# Substitutions in a minibinder against glutathione synthetase

The target is glutathione synthetase from Alphaproteobacteria: MECLNLHDFDVVWLRQDPPFDMGYITTTHLLDFLVPDTLVVNNPFWVRNFPEKLLMLKFSDLIPPTTIARDLDVLKKFRTANGDVIVKPLYGNGGAGVFRLQPEDQNIASLHELFCNINTEPLIIQKYLADVVKGDKRVILVDGEPIGAINRIPAAGETRSNMHVGGRPEKIALTKRDKEICSIIGPTLRKRGQLFVGIDIIGDYLTEINVTSPTGLQELDRFDGINAAGLIWDAIEKKL

The starting minibinder is: LPRRRRDPGYRRILILVSNYTVIPVIYRGRITLRVFNSRGRLVQVEEADADYWEFIVRDERGRELLLLRRR

All structures and binding outcomes here are predictions from modeled target–binder complexes, not measurements.

## The first strand and the N-terminus of the target

What does R12L do to the starting design?

It lowers predicted affinity, so the starting design remains the template, the best design so far. Binder R12 lies against target F9 and hydrogen-bonds to D10, while the leucine mutant cannot be placed reliably. Leucine could still form backbone bonds, so the loss may reflect arginine's reach or its charge beside an acidic loop.

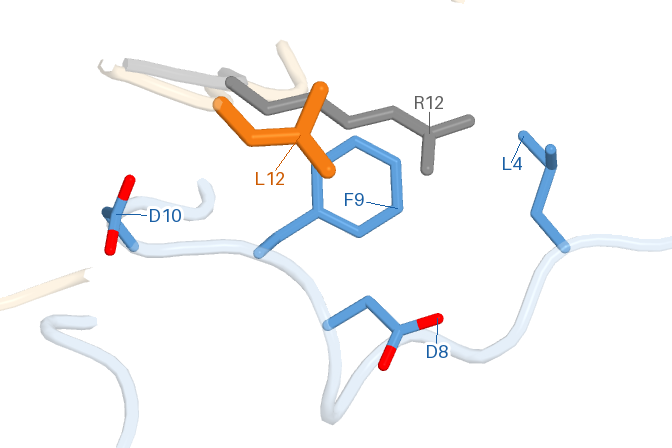
R12L near target L4, D8, F9 and D10, with the old side chain gray, the new one orange and target residues blue. Throughout, dashed lines are the polar contacts of just the one model drawn; the text counts only contacts that most of the models share.

How does G40K fare?

This mutant outperforms the starting design in silico and becomes the template. The loop glycine has no lasting contact with the target, whereas lysine rests against target M1, probably through its hydrocarbon stem. Binder F36 also reaches M1, and binder P24 meets target W233.

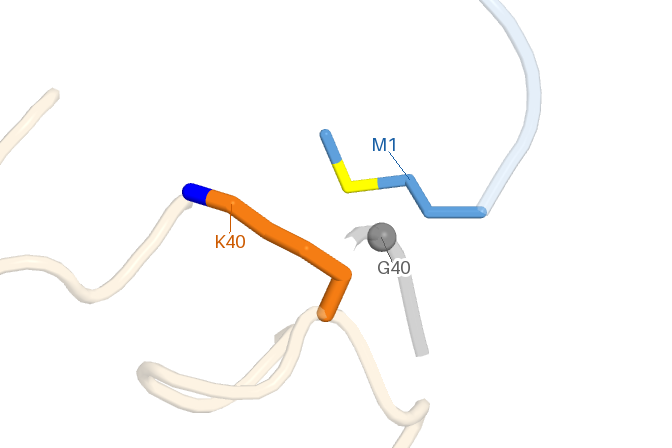
G40K beside target M1.

## The surface around target W233

What happens with W53F?

The substitution is predicted to be advantageous and is carried forward. Both aromatic side chains touch target W233, but with phenylalanine, binder I31 joins them. The smaller ring may let the hydrophobic cluster settle more closely, although binder R70 loses a salt bridge to target E237.

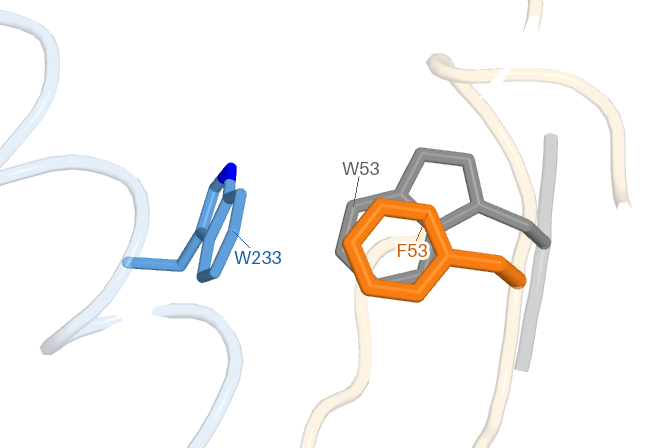
W53F beside target W233.

What is the effect of K40E/L68Y/R69M?

Predicted affinity is far lower, and no dependable complex emerges. In the template, binder K40 contacts target M1, L68 touches target W233, and R69 forms a salt bridge to target D221 and hydrogen bonds around N227. Methionine cannot supply arginine's polar side-chain bonds, a plausible cause, but the substitutions cannot be separated.

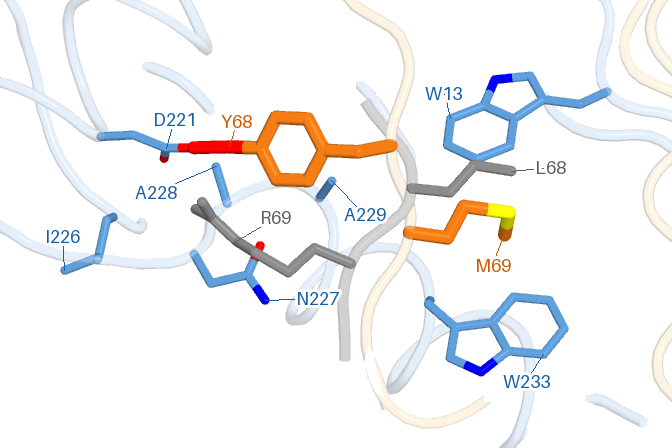
R69M and L68Y near target D221, N227, A229 and W233.

## The flanks of the interface

How does R5L/I23H/E64D compare with the template?

It underperforms by a wide margin in silico. Binder I23 lies against target F9, but the more polar histidine only grazes target L4. Shortening binder E64 to aspartate leaves it almost out of reach of target Q218, and position 5 has no stable contact either way. Poorer packing on both flanks may explain the result.

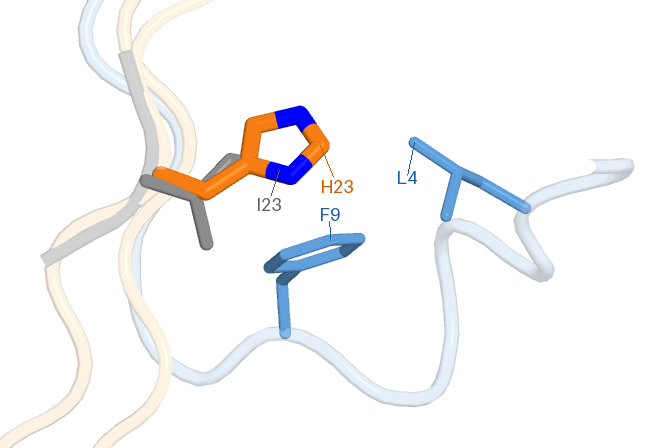
I23H near target L4 and F9.

What comes of R6M/R69Q/R70Y?

The combination is predicted to be severely damaging, and the binder's placement becomes uncertain. In the template, these arginines form salt bridges: R6 with target D10, R69 with D221 and R70 with D234. Neutral replacements cannot do this, which suggests that charge pairing matters without showing which pair matters most.

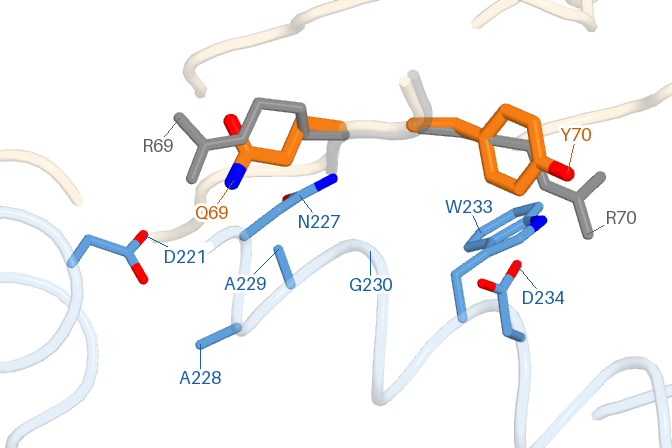
R69Q and R70Y near target D221, N227, W233 and D234, with the mutant laid onto the earlier design's pose.

What about L1A/K40R/E64Y?

It is expected to hurt badly, and the model offers no trustworthy arrangement. Binder L1 only brushes target P36, while K40 engages target M1 and E64 rests against target Q218. Arginine keeps the charge at position 40 and tyrosine adds bulk at 64, but the contacts do not reveal which substitution is responsible.

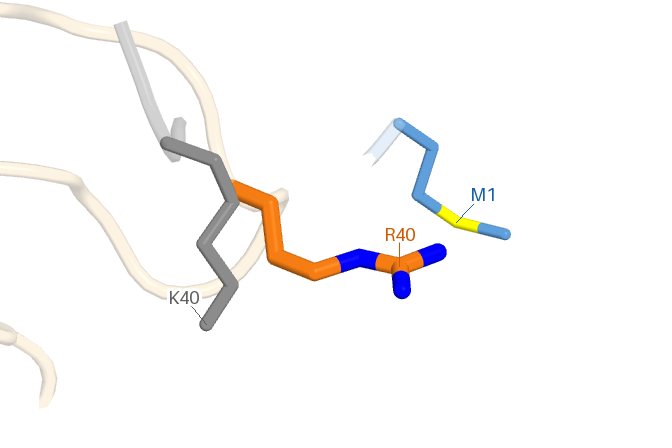
K40R beside target M1.

## The paired strands and their surroundings

What does L14M change?

Predicted affinity is lower. Methionine preserves the binder's backbone hydrogen bonds to target V11 and W13 and still touches F9, but trades target V12 for L6. Binder T21 and F36 also lose touch with target M1, so the longer side chain may unsettle the neighboring packing.

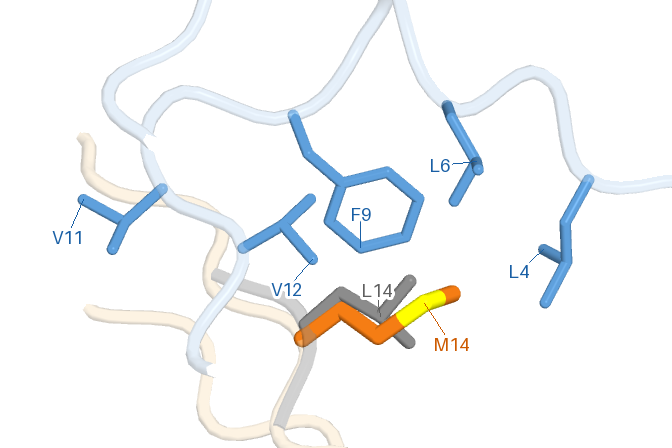
L14M among target L4, L6, F9, V11 and V12.

How does R5D/R12D/K40G turn out?

It underperforms heavily in silico, with no credible binding position. Aspartate replaces binder R12, which touches target F9, and puts a negative charge near target D8 and D10, where repulsion is likely. The mutant also undoes the earlier lysine substitution at position 40, so the cost may be shared.

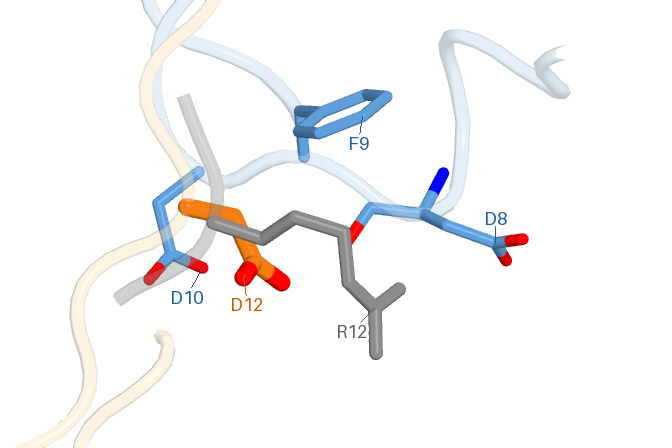
R12D near target D8, F9 and D10.

What follows from V17Y?

This substitution is expected to hurt. Tyrosine lies against target R15 just as valine does, while binder T21 and F36 lose target M1 and binder I31 loses target W233. An aromatic ring can stack well with arginine, but on this template it apparently fails to offset the changes elsewhere.

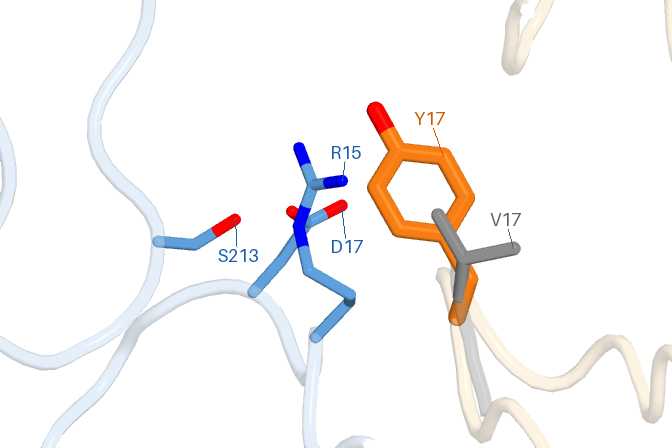
V17Y near target R15, D17 and S213.

And V17Y/T21Q/P24F?

Predicted affinity is higher, and this mutant becomes the template. Binder Y17 again meets target R15, position 21 moves from target M1 to L4, and phenylalanine replaces proline against target W233. Binder S18 also gains a hydrogen bond to the backbone of target D17.

Since V17Y alone underperforms, the gain appears to require one or both of its partners. Phenylalanine offers W233 an aromatic face and usually suits a strand better than proline, but its contribution is not isolated.

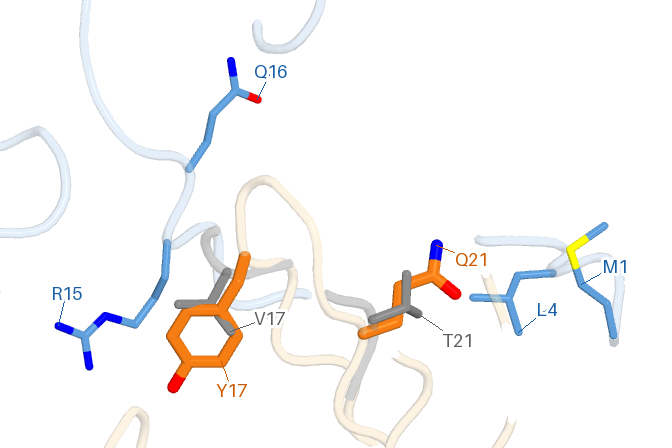
V17Y and T21Q near target M1, L4, R15 and Q16.

Does R4L/I15T/S18T make a difference?

It is predicted to be tolerated, with essentially no change, and is not adopted. Binder position 4 loses only a faint contact with target D8. Threonine at 15, branched like isoleucine, still touches target W13 and R15, and threonine at 18 keeps a hydroxyl and the hydrogen bonds to target D17.

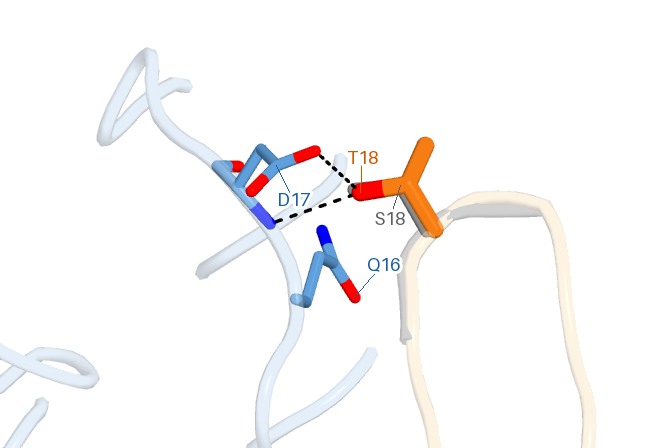
S18T near target Q16 and D17.

What does L14M do on this template?

Here it is predicted to be strongly damaging. Binder M14 again gives up target V12 for L6 while keeping F9 and the backbone pairing. Weaker packing at V12 may contribute, but this small exchange does not explain so large a drop.

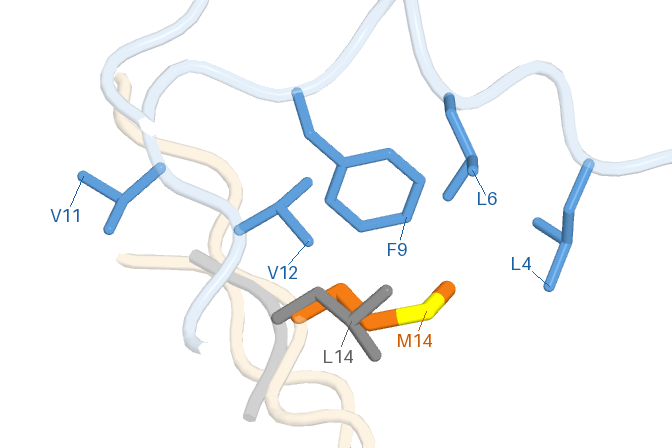
L14M among target L4, L6, F9, V11 and V12.

## The acidic rim and the outer loops

How does R11E/Y17T/E64D perform?

Predicted affinity falls sharply, and the complex cannot be modeled with confidence. In the template, binder R11 touches target D10 and L240, Y17 touches target R15, and E64 engages target Q218. Glutamate at 11 may be repelled by target D10 and E237, though the shorter side chains at 17 and 64 could also contribute.

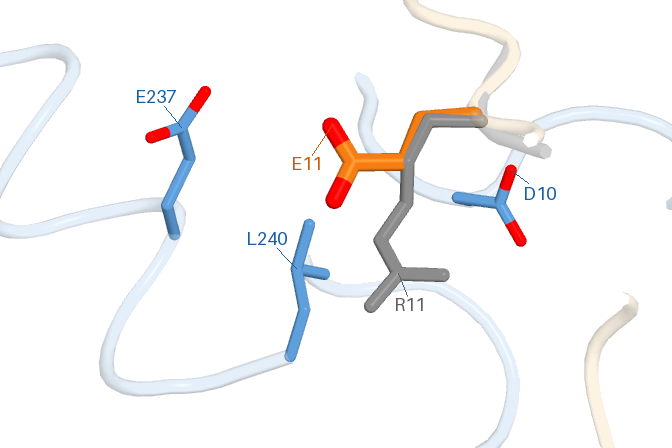
R11E near target D10, E237 and L240.

What is the result of R70E?

It is expected to hurt greatly. Binder R70 forms salt bridges with target D234 and E237, whereas glutamate loses them and only skims target N227. Binder R12 and S18 lose contacts too. Because this substitution is made alone, it is the clearest sign that this acidic helix favors a positive partner.

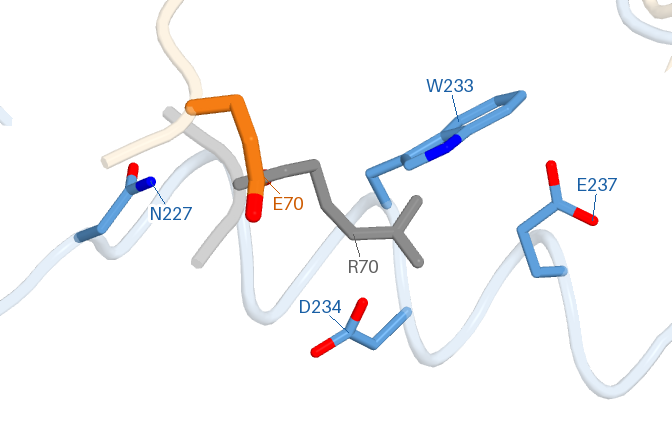
R70E near target N227, W233, D234 and E237.

Where does L14M/V45E/R61D stand?

It outperforms the template in silico and replaces it. Binder M14 now reaches target L6 while keeping both F9 and V12. Binder Y17 gains a hydrogen bond to target R15, and binder L66 settles against target W13 and A229.

Positions 45 and 61 have no consistent target contact before or after. As L14M alone underperforms, one or both acidic substitutions probably act indirectly, perhaps by adjusting the fold of this arginine-rich binder.

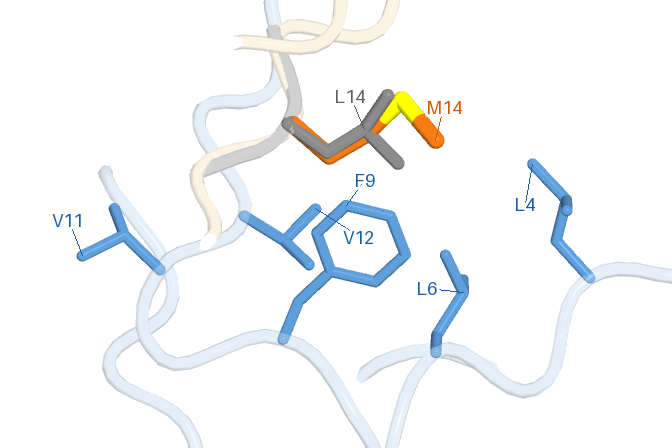
L14M among target L4, L6, F9, V11 and V12.

What does R71K do?

It is predicted to be tolerated, leaving the outcome about the same, and the template is kept. Neither side chain at the binder's C-terminus holds a contact with the target, and the charge is conserved.

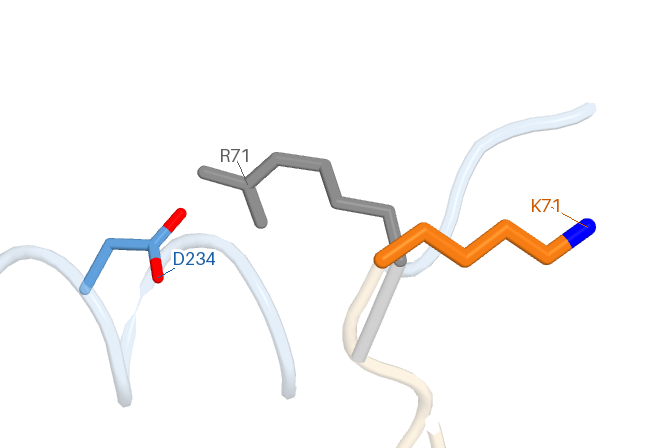
R71K near target D234.

## What the target asks of a binder

The best design carries L14M/V17Y/T21Q/P24F/G40K/V45E/W53F/R61D, has a confidently modeled interface, and far outperforms the starting design in silico.

Its sequence is: LPRRRRDPGYRRIMILYSNYQVIFVIYRGRITLRVFNSRKRLVQEEEADADYFEFIVRDEDGRELLLLRRR

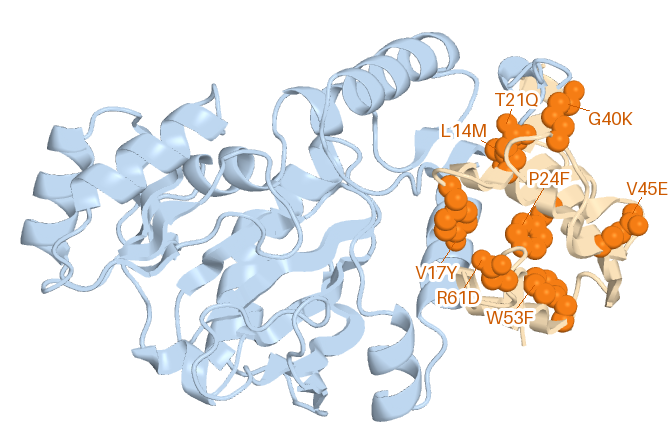
The final complex, with the target pale blue, the binder pale orange and side chains that differ from the start as orange spheres.

The predictions favor a binder strand, positions 12 to 16, whose backbone pairs with target D10 through Q16. Nonpolar side chains at binder positions 14 and 23 cover target F9, and methionine at 14 appears in an improved design only when it also retains target V12. At the strand's end, binder Y17 meets target R15, again favored only alongside other substitutions, and a small hydroxyl residue at 18 bonds to target D17.

Target W233 is best served by a hydrophobic cluster, here binder I13, F24, I31 and L68, with phenylalanine preferred to tryptophan at 53. Around it, the predictions favor keeping binder R69 near target N227 and R70 facing the acidic helix. They also favor R11 and R12 beside target D10, K40 at the target's N-terminus and E64 at target Q218, although R11, E64 and R69 are only ever changed in combinations.

The predictions argue against leucine at binder position 12, glutamate at 70 and, less directly, acidic residues at 11 or 12. They also caution against judging a substitution on its own, since one that underperforms alone can belong to a combination with higher predicted affinity.